# Fitting a helical minibinder to a Sphingomonas ABM domain

The target, an ABM domain-containing protein from Sphingomonas, asks a binder to cover a nonpolar patch while accommodating the acidic and basic side chains beside it. Burying hydrocarbon is generally favorable, but burying a charge or backbone group without a partner is costly.

Target sequence: MTHLRLWRFDVPAATEERFVEAYCADGDWARLFGSAEGFLKTELWRESDGAYVTADYWRTREDFERFQSALGVAYRALDTELEGISGTEVFLGAFDLVT

Starting binder, 88 residues: SKKYEADLADFREALRLLLKAGRLPLSPEEKKLYEAAEKVFIEIAYIMSKAELKGEEEKVKFSPKTEKIKKKFMEVMRKKVAAAKAAQ

In silico complex, binder last:
Amino acid sequence: MTHLRLWRFDVPAATEERFVEAYCADGDWARLFGSAEGFLKTELWRESDGAYVTADYWRTREDFERFQSALGVAYRALDTELEGISGTEVFLGAFDLVT
Amino acid sequence: SKKYEADLADFREALRLLLKAGRLPLSPEEKKLYEAAEKVFIEIAYIMSKAELKGEEEKVKFSPKTEKIKKKFMEVMRKKVAAAKAAQ
Repeated sequence: MTHLRLWRFDVPAATEERFVEAYCADGDWARLFGSAEGFLKTELWRESDGAYVTADYWRTREDFERFQSALGVAYRALDTELEGISGTEVFLGAFDLVT
Repeated sequence: SKKYEADLADFREALRLLLKAGRLPLSPEEKKLYEAAEKVFIEIAYIMSKAELKGEEEKVKFSPKTEKIKKKFMEVMRKKVAAAKAAQ
């Protein structure tokens, strides 16, 4: 079943443009991890209060868990490189599609 | 190990170049190299991540093709990123 992960970001105005470039559907995350087994897409949403939400879609929860384990060096490196632009981030949850 | 730490440093630099050069206009040849480098970046990350989970960092090796693509990518994109920064 499709596996969804949601994050919320309170992005500083000073880094908002770079944040959008990194986290949009064809941004840094999508370009670097788009070939990972089971990755489907990412979406960037803006809340009415100005915060951002990313929605990351995986073919299955297992595919995400394998990615997290198998590509940890890349995940941590990118997370470190983007730390200064993403602002405060909160994991909202992981979800499996009910069909 | 000293070799693994050097490999990790190269990996982080390659990532920085991917991020910066990915926001620049690329010639057809540069785009082809960039796309090959994206695949190599994932391959290297997989090899290194697997080694870390097993405690086998000292055994990390990359194929000659992987090393060649990484090296060429870094050479070309260092210049491109530097030129773009100087024009700011």

All structures and binding effects described here are computed predictions, not measurements.

Binder helix 1 lies across target Ala77 and Leu78 and reaches the charged Glu21, Asp28 and Glu81. Helix 2 follows the target from Ser69 to Arg76. Each mutant carries several binder replacements and is compared with the current lead, the best design up to that point.

## Helix 2 and its neighbors

The first mutant combines p.Leu19Lys and p.Ser49Ile. Leu19 rests against target Asp28 and Leu78, while Ser49 touches target Leu71 and hydrogen-bonds to the backbone of Ala70, Gly72 and Val73. Predicted affinity falls sharply, and no reliable bound arrangement emerges. Isoleucine lacks serine's hydroxyl and lysine brings charge to a nonpolar contact, so either could be responsible.

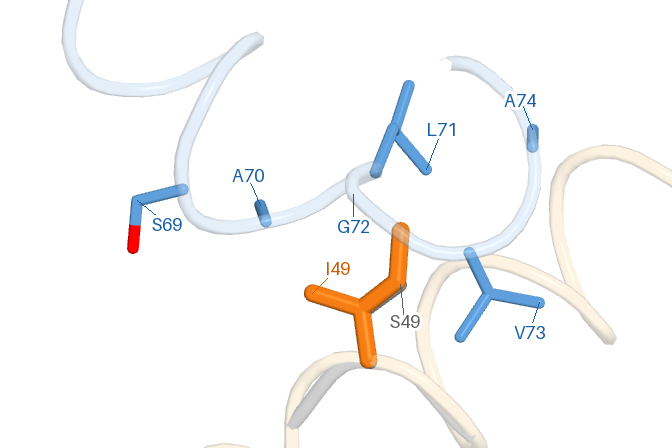
The p.Ser49Ile replacement is laid onto the earlier pose beside target Ser69 to Ala74, with the old side chain gray, the new one orange and target residues blue. Throughout, dashed lines are the polar contacts of just the one model drawn; the text counts only contacts that most of the models share.

Next come p.Tyr34Phe and p.Tyr46Gln. Tyr34 grazes target Arg31, and Tyr46 lies against target Ala70. The pair is predicted to be helpful and becomes the current lead. Phe34 remains marginal, Gln46 meets target Leu71, and binder Glu52 gains contact with target Val73. The slimmer glutamine may let helix 2 settle better, though its contribution is not isolated.

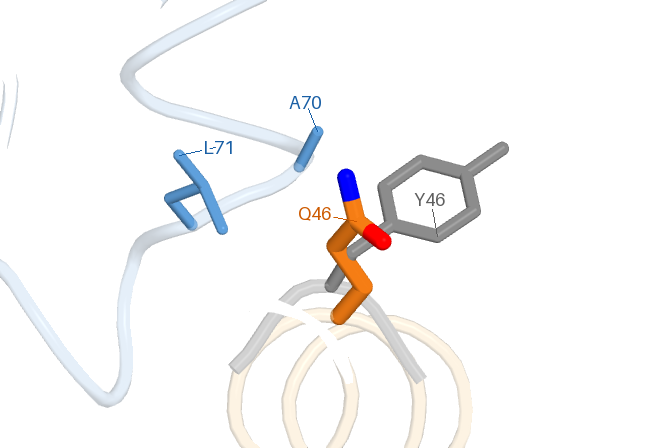
The p.Tyr46Gln replacement is shown with target Ala70 and Leu71.

In the mutant carrying p.Arg12Tyr and p.Lys70Ala, the original arginine just reaches target Ala77, and the lysine, on helix 3, has no lasting target contact. Predicted affinity is much lower. Tyr12 packs against Ala77, and binder Ile42 and Leu53 pick up contacts, but Phe41 leaves target Ala74 and Glu52 leaves Val73. These exchanges do not readily explain so large a loss.

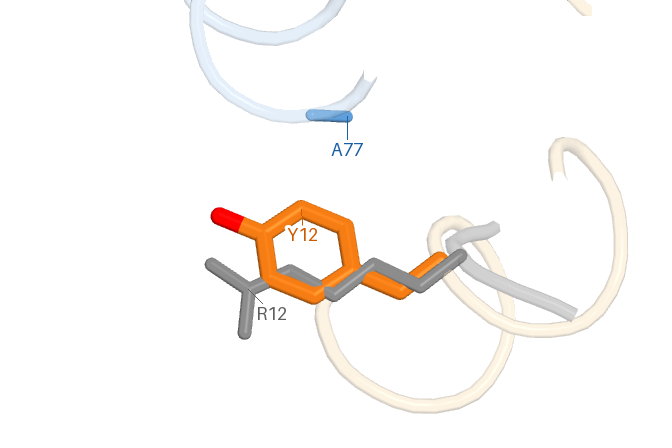
The p.Arg12Tyr replacement is shown with target Ala77.

The replacements p.Glu38Asp and p.Phe41Tyr alter a glutamate that brushes target Arg31 and a ring that rests on target Ala74. The predicted effect is negative. Neither new residue holds a steady contact, and despite gains elsewhere, binder Ser49 loses target Leu71 and its bond to the Ala70 backbone. The added hydroxyl at 41 may suit its nonpolar surroundings poorly.

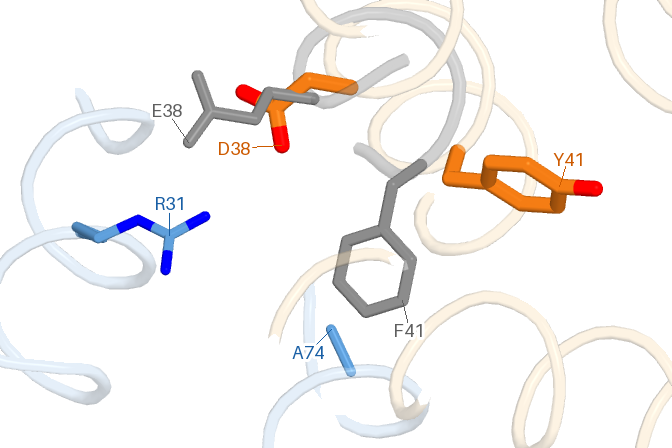
The p.Phe41Tyr and p.Glu38Asp replacements are shown with target Arg31 and Ala74.

Another mutant pairs p.Glu38Phe, at the same peripheral glutamate, with p.Ser49Asp, at the backbone-binding serine. It is computed to be strongly unfavorable. Phe38 reaches target Leu32, and Asp49 retains bonds to the Gly72 and Val73 backbone, but not to Ala70. Binder Ala45, Gln46 and Glu52 lose packing contacts, suggesting that a larger, charged residue at 49 displaces the helix.

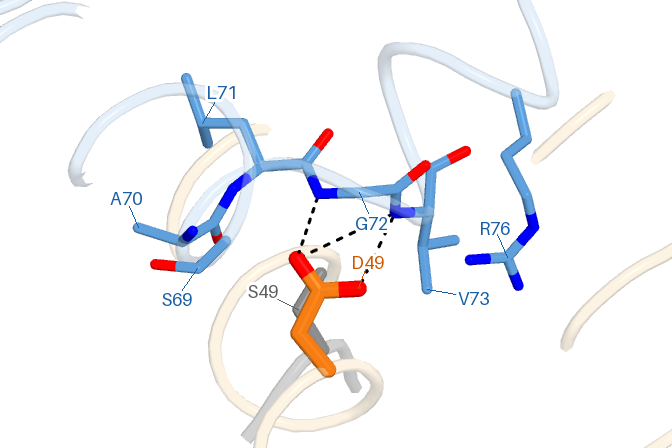
The p.Ser49Asp replacement is shown with target Ser69 to Val73 and Arg76.

## Helix 1 and the charged rim

Three replacements arrive together in p.Phe11Leu, p.Leu15Phe and p.Glu52Val. Phe11 covers target Val73, Ala74 and Ala77, Leu15 meets Ala77 and Leu78, and Glu52 touches Val73 and forms a salt bridge with Arg76. Predicted affinity drops steeply, leaving the binder's placement uncertain. Swapping ring and branched side chains probably spoils the fit, and valine cannot preserve the salt bridge.

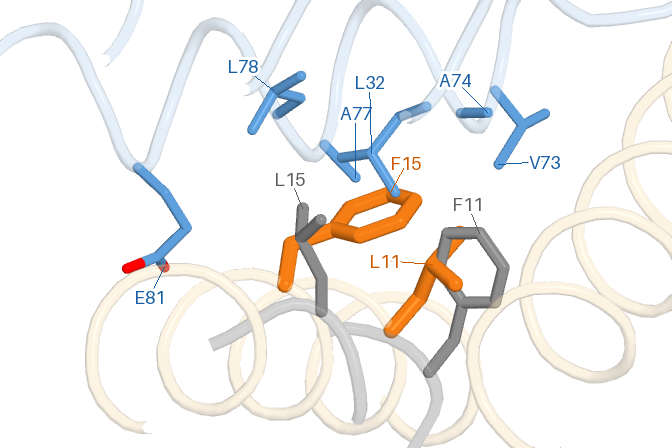
The p.Leu15Phe and p.Phe11Leu replacements are shown with target Leu32, Val73, Ala74, Ala77, Leu78 and Glu81.

Now consider p.Leu19Asn with p.Arg23Glu. In the current lead, Leu19 contacts target Asp28, Leu78 and Glu81, while Arg23 forms salt bridges with Glu21 and Asp28 near the like-charged Arg18. The combination is predicted to be very harmful, with no dependable complex. Glutamate would face the target's acids, and asparagine would provide less nonpolar cover for Leu78.

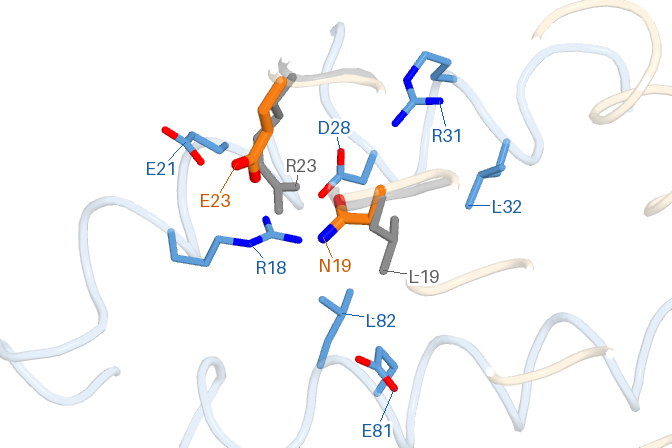
The p.Leu19Asn and p.Arg23Glu replacements are laid onto the earlier pose near target Arg18, Glu21, Asp28, Arg31, Leu32, Glu81 and Leu82.

The following mutant contains p.Tyr4Asp, p.Gly22Arg and p.Lys68Ala. Tyr4 skims target Val73, Gly22 skims target Arg31, and Lys68 makes no persistent contact. Predicted affinity rises, and all three are carried forward. Arg22 forms a salt bridge with target Asp28 and lies against Arg31 despite their shared charge. Neither Asp4 nor Ala68 engages the target steadily, making the new bridge the likeliest, though unproven, explanation.

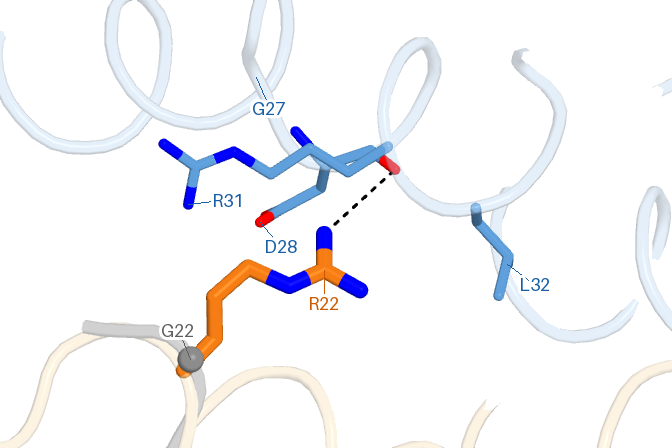
The p.Gly22Arg replacement is shown with target Gly27, Asp28, Arg31 and Leu32.

With p.Phe11Ala and p.Met48Ile, both altered positions face target Val73, and the phenylalanine also spans Ala74 and Ala77. The predicted effect is strongly negative, and the modelled complex is unreliable. Removing the ring probably leaves a gap that the shorter, branched isoleucine cannot fill.

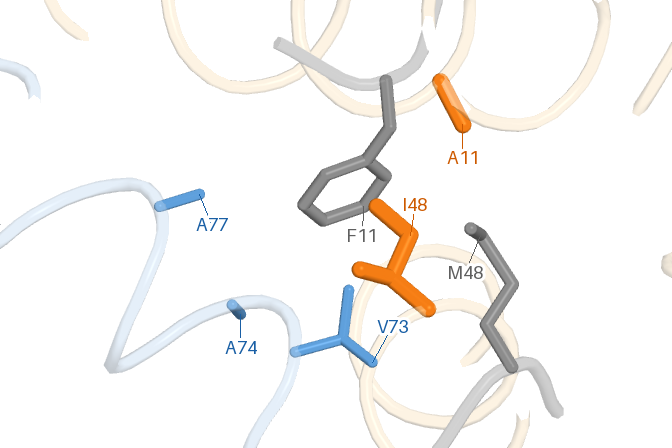
The p.Phe11Ala and p.Met48Ile replacements are laid onto the earlier pose beside target Val73, Ala74 and Ala77.

The pair p.Arg23Tyr and p.Leu53Gln changes opposite ends of the interface. Arg23 bridges target Glu21 and Asp28 close to Arg18, and Leu53 leans on target Ser69. Predicted affinity is higher, making this mutant the current lead. Tyr23 packs against both acids and hydrogen-bonds to Asp28, while Gln53 bonds to the side chain and backbone of Ser69. Binder Leu19 and Ile42 also gain contacts with target Glu81 and Ser35, respectively. The benefit may come from relieving repulsion by Arg18, from giving Ser69 a polar partner, or from both.

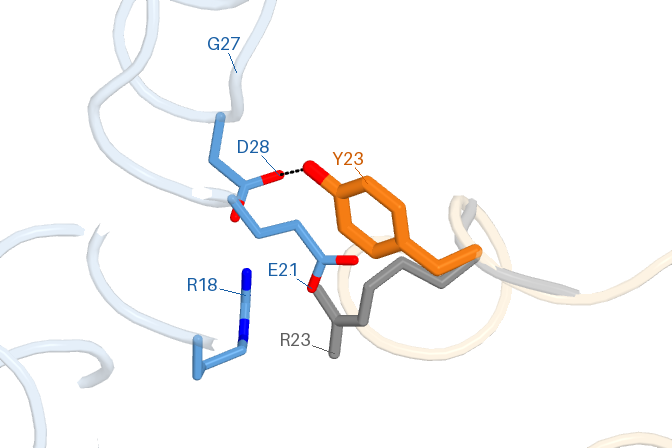
The p.Arg23Tyr replacement is shown with target Arg18, Glu21, Gly27 and Asp28.

## Packing across the two helices

On helix 2, p.Ile42Met and p.Ala45Met replace the residues touching target Ser35 and Ala74, respectively. The mutant is computed to be highly unfavorable and has no well-defined binding position. Alanine permits a close approach to the target, so methionine at 45 may simply be too large.

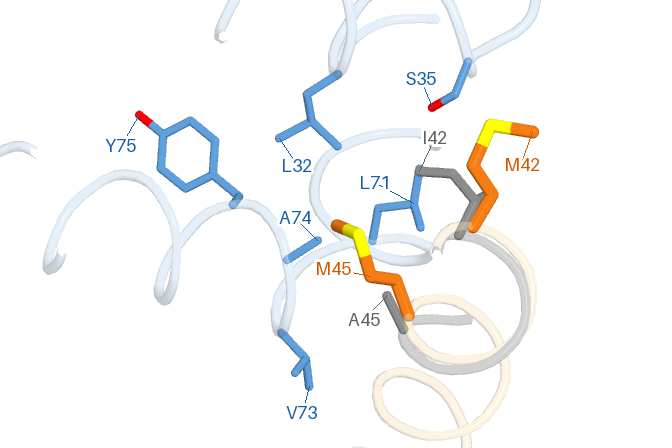
The p.Ala45Met and p.Ile42Met replacements are laid onto the earlier pose near target Leu32, Ser35, Leu71, Val73, Ala74 and Tyr75.

On helix 1, p.Phe11Val accompanies p.Arg22Gln. The ring covers target Val73, Ala74 and Ala77, and the arginine pairs with Asp28 alongside Arg31. Predicted affinity falls a long way, and the docking becomes uncertain. Valine offers much less surface and glutamine has no charge, so both interactions probably suffer.

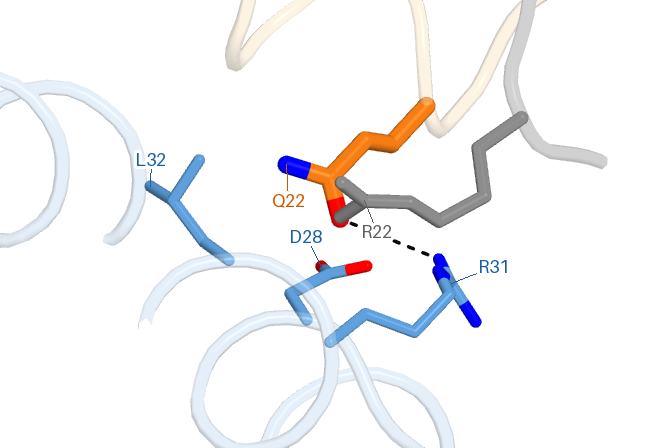
The p.Arg22Gln replacement is shown with target Asp28, Arg31 and Leu32.

The replacements p.Leu19Ile and p.Ile42Phe both preserve hydrophobic character. Leu19 sits against target Asp28, Leu78 and Glu81, and Ile42 against Ser35. Together they are predicted to be severely harmful, yielding no trustworthy arrangement. Shape is a plausible cause, since isoleucine branches nearer the backbone than leucine and phenylalanine needs extra room.

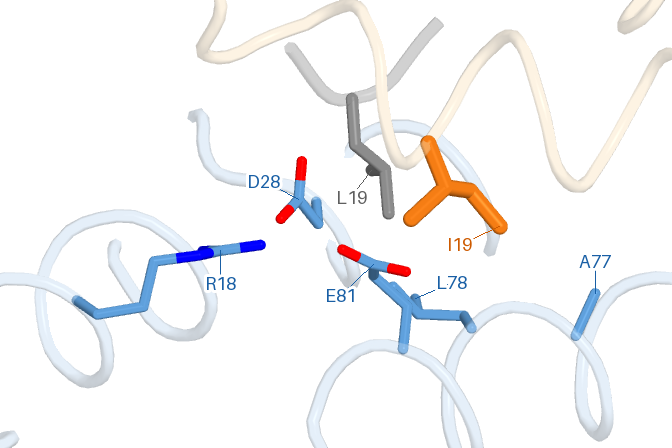
The p.Leu19Ile replacement is shown with target Arg18, Asp28, Ala77, Leu78 and Glu81.

## Polar contacts and the central patch

A further mutant joins p.Tyr23Leu to p.Glu52Lys. Tyr23 lies over target Glu21 and bonds to Asp28, while Glu52 pairs with target Arg76. Predicted affinity is far lower, with the binder's position unresolved. Leucine cannot supply the hydrogen bond, and lysine would turn attraction to Arg76 into repulsion.

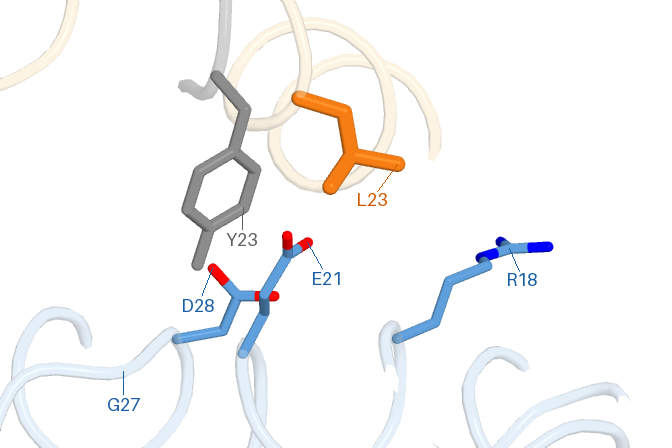
The p.Tyr23Leu replacement is shown with target Arg18, Glu21, Gly27 and Asp28.

In p.Phe11His with p.Phe41Arg, the original rings both touch target Ala74, and Phe11 also meets Val73 and Ala77. The predicted effect is large and negative, and no convincing complex forms in the model. These small hydrocarbon side chains offer histidine and arginine little compensation for leaving water.

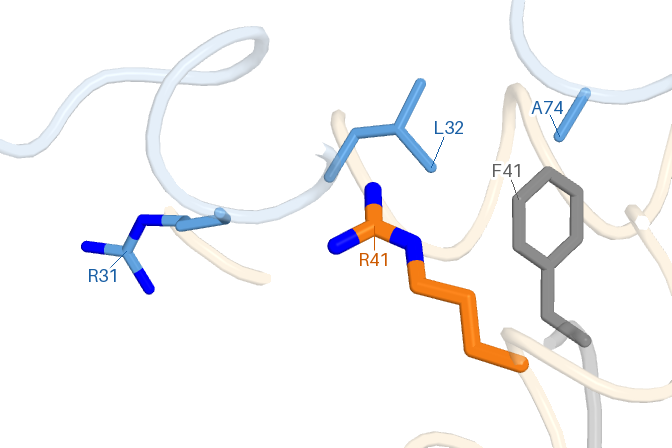
The p.Phe41Arg replacement is laid onto the earlier pose beside target Arg31, Leu32 and Ala74.

The triple mutant p.Arg12His, p.Ala45Val and p.Gln53Thr alters a faint contact with target Ala77, packing against Ala74 and hydrogen bonding to Ser69, respectively. It is computed to be very unfavorable, without a reliable placement. Valine may crowd the target, and threonine may be too short to reach Ser69.

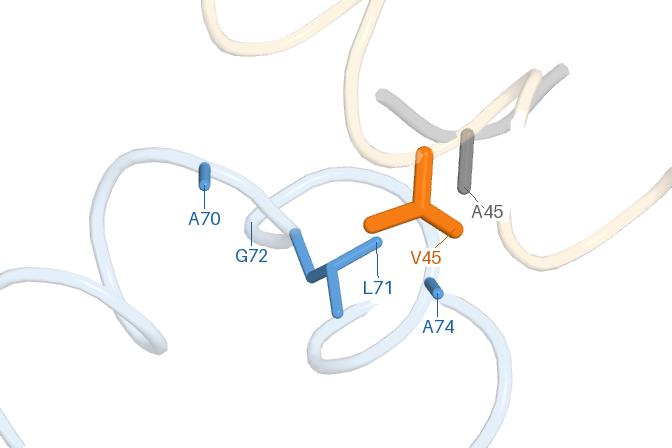
The p.Ala45Val replacement is laid onto the earlier pose near target Ala70, Leu71, Gly72 and Ala74.

Next, p.Leu19Arg and p.Ser49Asp replace the leucine among target Asp28, Leu78 and Glu81 and the serine bonded to the target backbone. Predicted affinity falls heavily, and the bound geometry is uncertain. Although the nearby acids might seem to invite arginine, this result echoes the earlier lysine mutant. Both also alter Ser49, however, so neither proves that position 19 rejects positive charge.

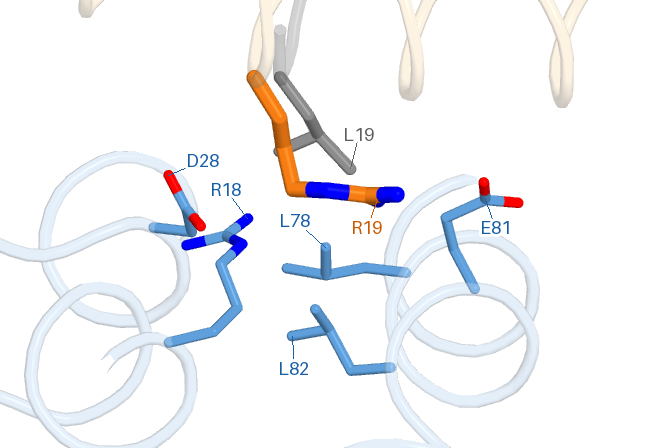
The p.Leu19Arg replacement is laid onto the earlier pose near target Arg18, Asp28, Leu78, Glu81 and Leu82.

Another combination is p.Leu8Phe with p.Ala45Val. Leu8 only grazes target Val73, whereas Ala45 sits against Ala74. The pair is predicted to be very harmful and gives no dependable binding mode. Valine at 45 has now accompanied a large predicted loss with different partners, strengthening the inference that space there is tight.

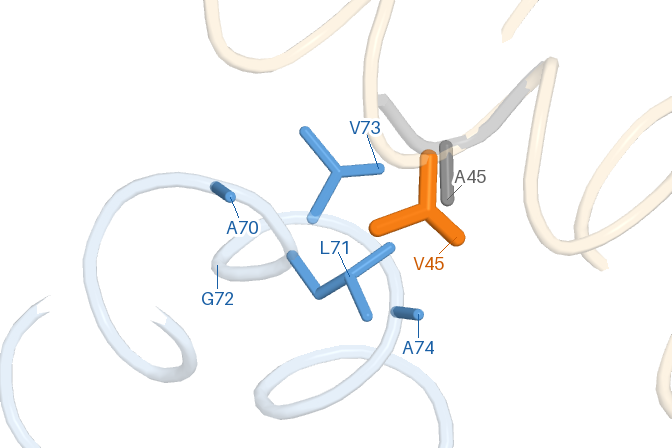
The p.Ala45Val replacement is laid onto the earlier pose beside target Ala70 to Ala74.

The mutant with p.Arg16Lys and p.Ser49Val changes an arginine that packs and pairs with target Glu81, and the serine bonded to the Ala70, Gly72 and Val73 backbone. Predicted affinity is much lower, and the complex is poorly defined. Lysine preserves the charge, so valine's added bulk and missing hydroxyl are the more likely cause.

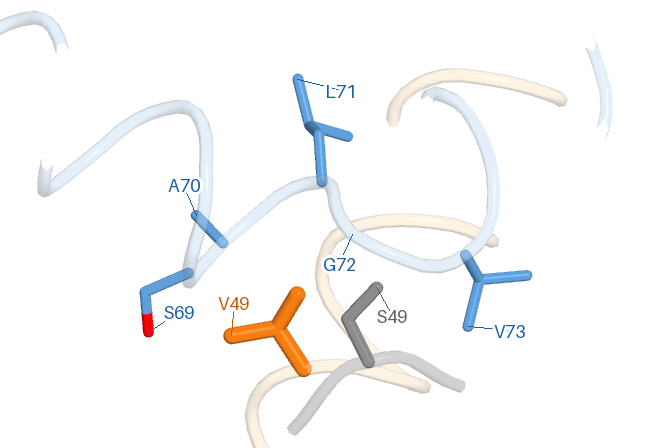
The p.Ser49Val replacement is laid onto the earlier pose beside target Ser69 to Val73.

## The interface as a whole

The best design carries p.Tyr4Asp, p.Gly22Arg, p.Arg23Tyr, p.Tyr34Phe, p.Tyr46Gln, p.Leu53Gln and p.Lys68Ala. Its interface is modelled with confidence, and its predicted affinity is far higher than that of the starting binder.

Final sequence: SKKDEADLADFREALRLLLKARYLPLSPEEKKLFEAAEKVFIEIAQIMSKAEQKGEEEKVKFSPKTEAIKKKFMEVMRKKVAAAKAAQ

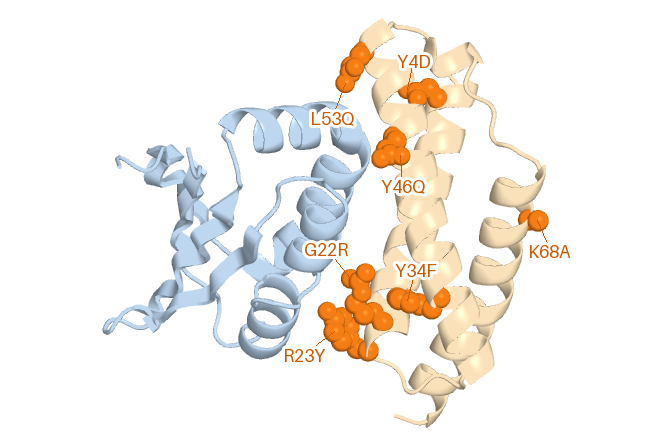
The final complex is shown with the target pale blue, the binder pale orange and side chains that differ from the start as orange spheres.

Because replacements always came in groups, preferences at individual positions remain inferences. The predictions favor a closely fitted nonpolar center, with binder Phe11, Leu15, Leu19, Phe41 and Met48 covering target Val73, Ala74, Ala77 and Leu78, and Ile42 beside target Ser35. They also favor small residues where helix 2 approaches the target, namely alanine at 45 and serine at 49, whose hydroxyl can bond to the target backbone.

Around this center, the predictions favor matched polar partners: binder Arg16 for target Glu81, Arg22 and Tyr23 for Asp28, Glu52 for Arg76, and Gln53 for Ser69, with Gln46 lying against Leu71. They argue against shrinking the ring at 11, reshaping or polarizing the residue at 19, adding polarity at 41, enlarging 45 or 49, and placing an acid at 23 or a base at 52.